Biochemist: How does a small helical protein cover an exposed oily patch while accommodating the charged side chains around it? That is the problem posed by this site on the 30S processome protein Utp24, from a Candidatus Bathyarchaeota archaeon.

The target sequence, possibly a single domain, is MPIKIILDSNFLLIPFQFGVNIFEAIEDLLDRNIEFIVLPQIIEEVKRIANGMGNDSRGAKLALKLIEERCKVLDLEGIKGLGVDESIVRAAVKLGAAVATNDKELRRKLRSKGIPTIFLRERSHLDIDGYIP

The starting minibinder, 67 residues long, is MSERERERREVEEEERLLERKMANFKRLFLDMVARGFSPEELKELYEVIKQEIQKSMEEIERLRREL

Predicted starting complex, target first:
């Protein structure tokens, strides 16, 4: 069974902010078969950035292409109407997934529930907080 | 650690980050070529890379002026 990794919106921008190809980096870090998962709420957030006037709009457009090529979009029952962070936590529990995110508050919440996280260290490479069996 | 020593470490840290960014972006660009990104998509990626490297160079220059 592949390891399931849920990607947060800030993580999907990392390739275009820091040059880290998160898909290859996670694959190298874990040396396992991986299924990358994106929730619909995260896709909508990336689309908003892509359609905006901000510095990340170009990167977000490219991120949408990477999502299409590398990720599975999962619309899970029981997460509609939740905030993005709560949706991620609920989905990680339901799927037995790890979460890739740089949000410190979300990482703390995930850690308290024993959910492993992948994060960007020193703005240059990925690392793991927790254990992925 | 004195304030000047902290400022020097900040400059060195940003310089090291820039070197890593450049290596990372070169690898990313080559990967996207290999994955068959269109010329338009590669041009957009090039513009993203240019913007990010320029931002790093400006931050280093800013920090160097504080020494």

Structural biologist: All the structures and binding effects we discuss are computed, and none is measured. Each design is compared with the template, meaning the best design so far.

Biochemist: What happens with F25→M in the binder's first helix and F37→Q in its loop?

Structural biologist: A large predicted loss. Methionine keeps the target's F18 and G19 but misses F16. Glutamine trades packing against target K65 and L66 for a hydrogen bond to E69. Both give up nonpolar contact, so either could be responsible.

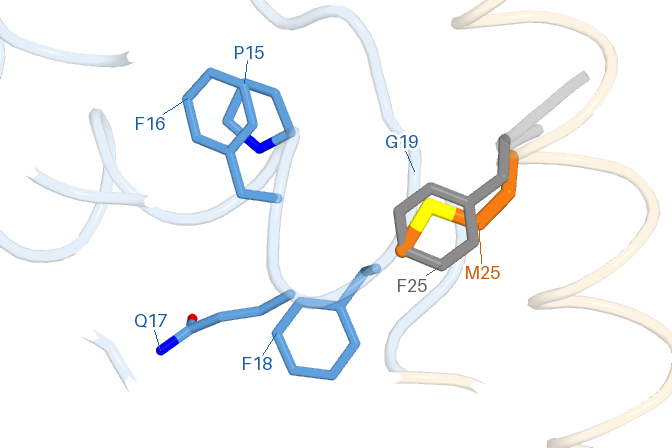
F25→M near target F16, F18 and G19, with the old side chain gray, the new one orange and target residues blue. Only one of the repeated predictions is pictured each time, with dashes for its possible hydrogen bonds; the text goes by what most predictions agree on, which may be fewer bonds.

Biochemist: And R20→E and N24→Y, with L45→F in the second helix?

Structural biologist: That is a much poorer predicted binder. Tyrosine lies against target G19 and V20, without asparagine's hydrogen bonds to the backbone of F18 and S124. Glutamate hardly reaches target S124, where arginine rests, while phenylalanine keeps leucine's partners, target F16 and L62.

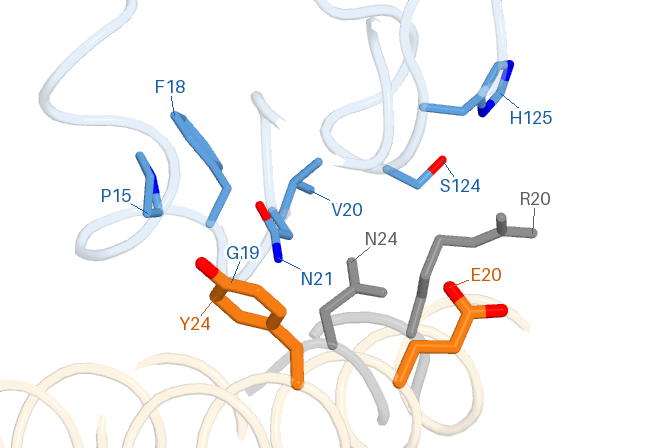
N24→Y and R20→E beside target F18, G19, V20 and S124.

Biochemist: What about F25→V with R35→W?

Structural biologist: It is far less likely to bind, by the model. Tryptophan extends arginine's contact with target R70 to N21, F23 and L66. But the small valine loses target F16 and F18, and binder N24 loses its backbone hydrogen bonds, which may outweigh the added packing.

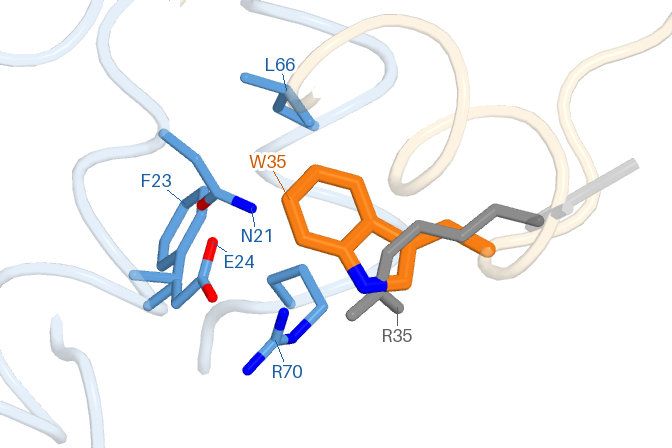
R35→W among target N21, F23, L66 and R70.

Biochemist: How do L17→D, N24→W and R35→T fare?

Structural biologist: They bring a large predicted loss. Aspartate gives up leucine's contact with target R123, despite its complementary charge, and position 35 moves from target R70 to E69. Tryptophan, like tyrosine, replaces hydrogen bonds with packing, so bulky rings may suit position 24 poorly.

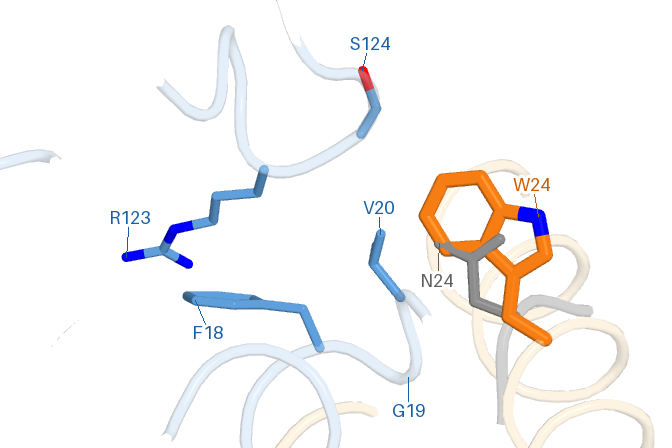
N24→W next to target G19, V20 and S124.

Biochemist: And L28→Q with E47→Y?

Structural biologist: The predicted loss is large. Leucine touches target P15, F16 and N21, whereas glutamine keeps only P15, hydrogen bonding to its backbone. Binder N24 also loses its hydrogen bonds. Tyrosine stays against target R58 as glutamate does, so I suspect position 28.

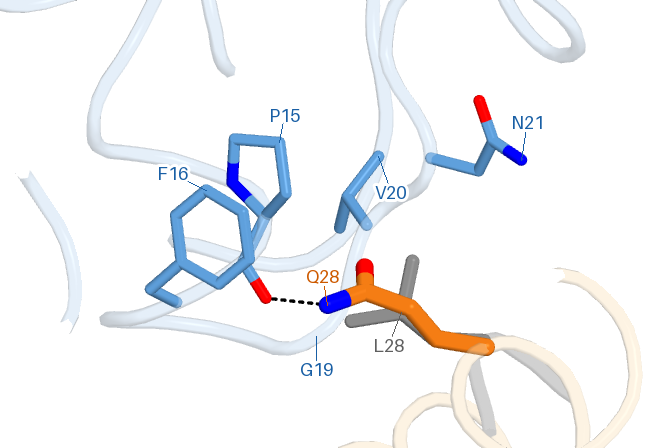
L28→Q near target P15, F16 and N21.

Biochemist: What does M32→K do alongside F37→Q?

Structural biologist: The pair makes a far poorer predicted binder. Methionine and phenylalanine together cover target F16, K65 and L66, while their replacements only graze L66 or E69. Polar side chains probably leave this oily surface poorly covered.

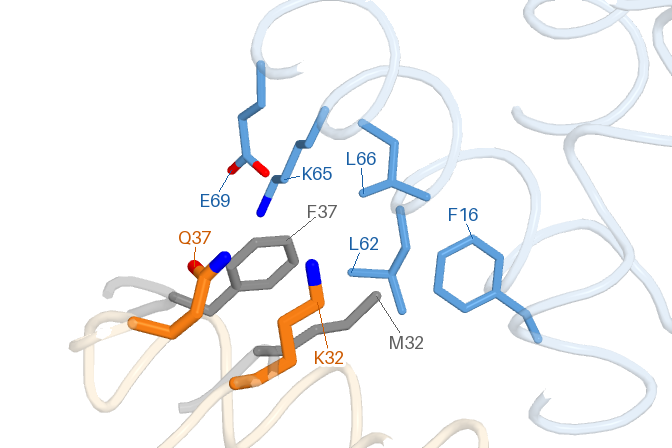
F37→Q and M32→K facing target F16, K65, L66 and E69.

Biochemist: How about L17→D, E44→D and V48→M?

Structural biologist: Binding is much less likely, by the model. Methionine retains valine's contacts with target F16 and R58 and adds N55. However, D44, a carbon shorter than glutamate, loses the salt bridge to target R58, and D17 scarcely meets target R123. Reach may matter as much as charge.

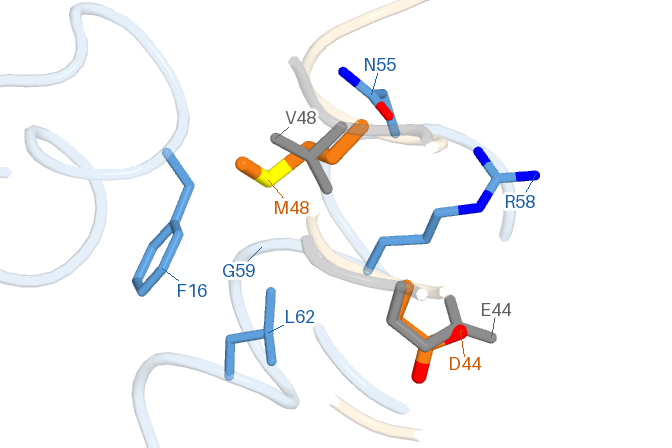
V48→M and E44→D around target F16, N55, R58 and L62.

Biochemist: And M32→F, E41→D and V48→I?

Structural biologist: A predicted gain, so all three enter the template. Phenylalanine keeps target F16 and L66 and adds L62. Aspartate preserves the salt bridge to target K65 and also touches L62, while isoleucine keeps valine's partners. Fuller coverage of the patch plausibly helps, although binder L28 lets go of target F16, and no substitution can be credited alone.

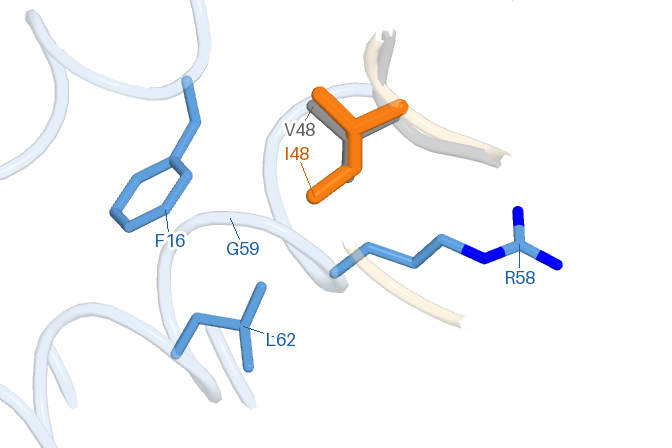
V48→I beside target F16, R58, G59 and L62.

Biochemist: On that template, what do E14→Q, E44→D and I48→F give?

Structural biologist: A much poorer predicted binder. The ring reaches beyond isoleucine's partners to target G59 and L62, but positions 14 and 44 lose their salt bridges to target R123 and R58, respectively. Extra packing apparently cannot compensate.

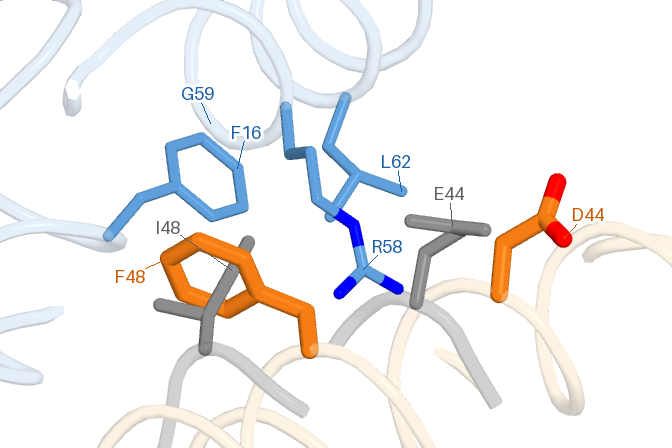
I48→F and E44→D near target F16, R58, G59 and L62.

Biochemist: What about N24→L with F25→N?

Structural biologist: Predicted binding is essentially unchanged, and the template stays. Leucine rests on target G19 and S124 without the backbone hydrogen bonds, and asparagine loses the ring's packing against target F16 and F18. The contacts don't explain this tolerance, but it suggests that neither binder N24 nor F25 is indispensable.

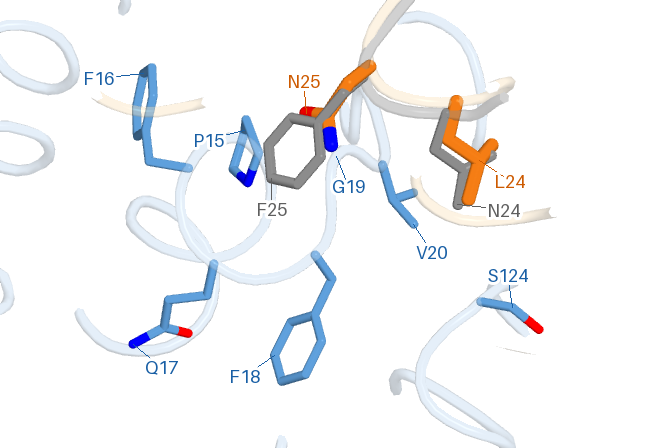
N24→L and F25→N by target F16, F18, G19 and S124.

Biochemist: And L28→E with E47→K?

Structural biologist: This design is far less likely to bind, by the model. Glutamate keeps target P15 but loses N21, and lysine puts a positive charge against target R58. Either that repulsion or a carboxylate beside nonpolar proline could be costly.

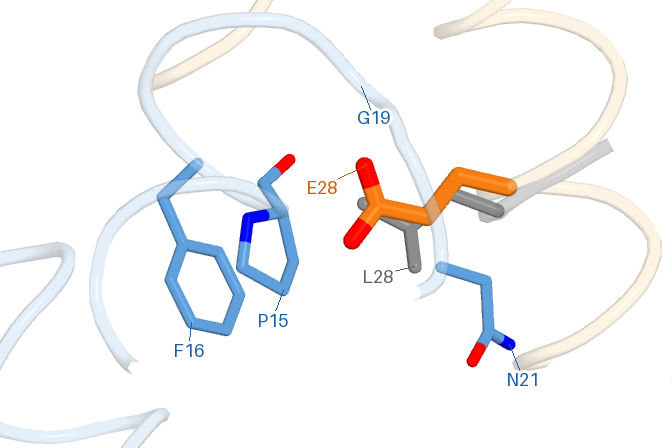
L28→E alongside target P15, F16 and N21.

Biochemist: How do N24→L, F32→Y and E44→V turn out?

Structural biologist: They produce a large predicted loss, and the binder shifts position. Leucine now meets target P15, G19 and N21, and valine cannot form the salt bridge to target R58. Tyrosine loses target F16 and L62 and only brushes K65 and L66, perhaps because its hydroxyl fits badly in oily surroundings.

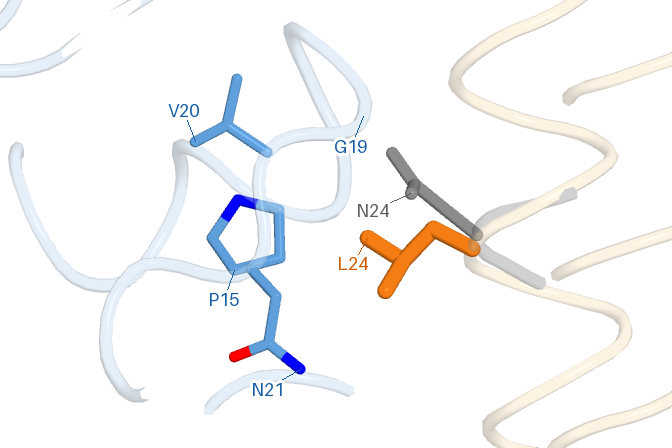
N24→L near target P15, G19 and N21, with the old binder laid onto the new pose.

Biochemist: What about L17→Y with E47→K?

Structural biologist: That is a better predicted binder, and it becomes the template. Tyrosine lies against target R123 as leucine does, possibly offering a ring face to the positive guanidinium group. Lysine sits by target R58 despite their like charges, and binder N24 loses its hydrogen bond to target F18, so the contacts leave the gain uncertain in origin. Since E47→K is tolerated here, L28→E looks the likelier cause of the earlier loss.

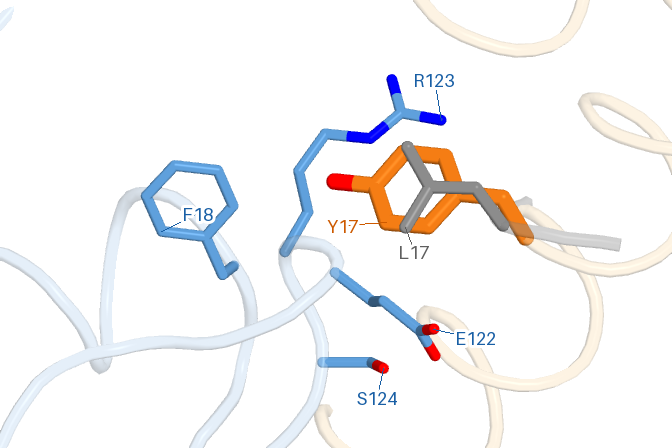
L17→Y next to target E122, R123 and S124.

Biochemist: And D41→N with E52→Y?

Structural biologist: The model makes binding much less likely. Neutral asparagine keeps target L62 but forfeits the salt bridge to K65. Tyrosine finds no stable partner where glutamate skims target F16 and Q17. Farther away, binder E14 and R20 lose target R123 and S124, so the damage may extend beyond the missing charge.

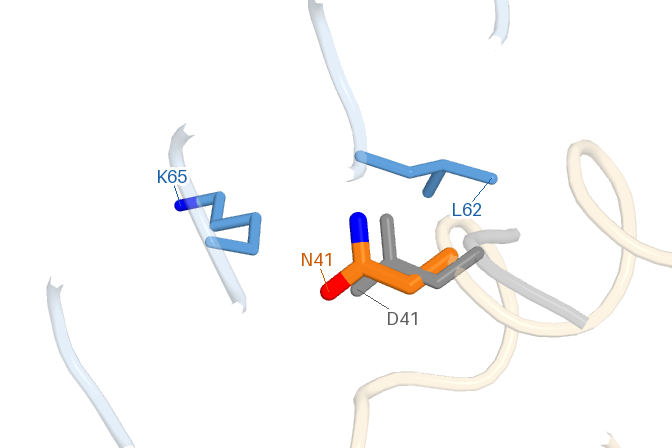
D41→N facing target L62 and K65.

Biochemist: What comes of Y17→P and I48→R?

Structural biologist: A large predicted loss, with the binder sitting differently. Arginine keeps target F16 and leaves R58, gaining a salt bridge to D56 and a hydrogen bond to the N55 backbone. Proline touches target E122 instead of R123 and, lacking a backbone amide hydrogen, may disturb the first helix.

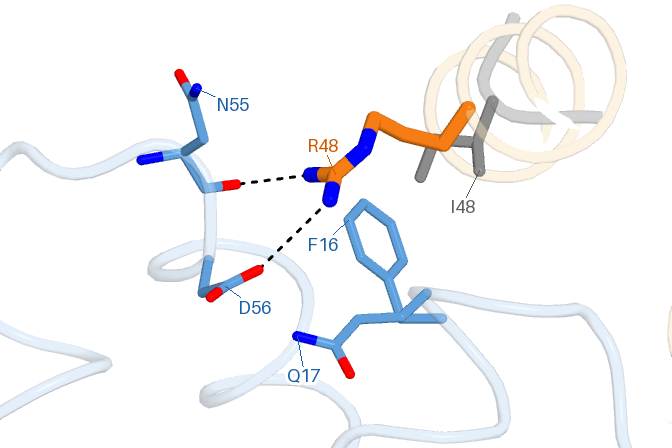
I48→R near target F16, N55 and D56, with the old binder laid onto the new pose.

Biochemist: And E14→I, Y17→L and L28→I?

Structural biologist: Together they make a far poorer predicted binder. Positions 14 and 17 both lose target R123, removing a salt bridge and its neighbouring packing. Isoleucine at 28 keeps target N21 but leaves P15 for G19 and V20, perhaps because it branches closer to the backbone.

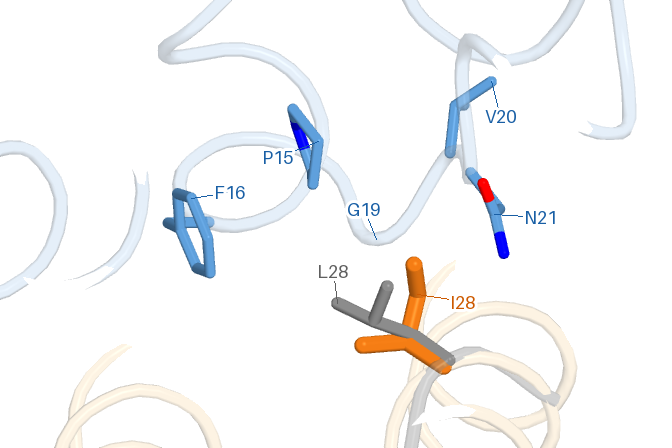
L28→I among target P15, G19, V20 and N21.

Biochemist: Which design is best overall?

Structural biologist: The one carrying L17→Y, M32→F, E41→D, E47→K and V48→I. It is a better predicted binder than the start, with a confidently modelled interface.

Its sequence is MSERERERREVEEEERYLERKMANFKRLFLDFVARGFSPEDLKELYKIIKQEIQKSMEEIERLRREL

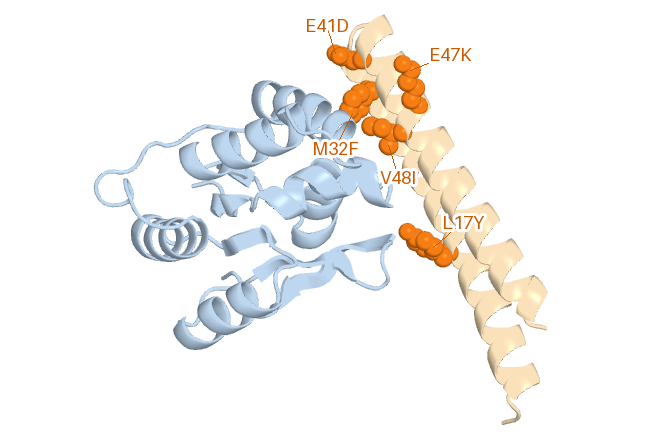
The final complex, with the target pale blue, the binder pale orange and side chains that differ from the start as orange spheres.

Biochemist: So what does this target want from a binder?

Structural biologist: The predictions favor a nonpolar centre, with binder F32, F37, L45 and I48 covering the patch of target F16, L62 and L66, and binder L28 against target P15. Around it, they favor acids that reach the target's basic residues: binder E14 to R123, D41 to K65 and E44 to R58. An aromatic residue at binder position 17 also appears to suit target R123. Binder N24 and F25 contact the region around target G19, although leucine and asparagine together are tolerated there, as is lysine at 47.

Because the substitutions come in groups, the warnings are inferences too. The predictions argue against polar groups at binder positions 28, 32 and 37, large rings at 24, proline or aspartate at 17, shortening E44, and trading away the salt bridges for extra packing.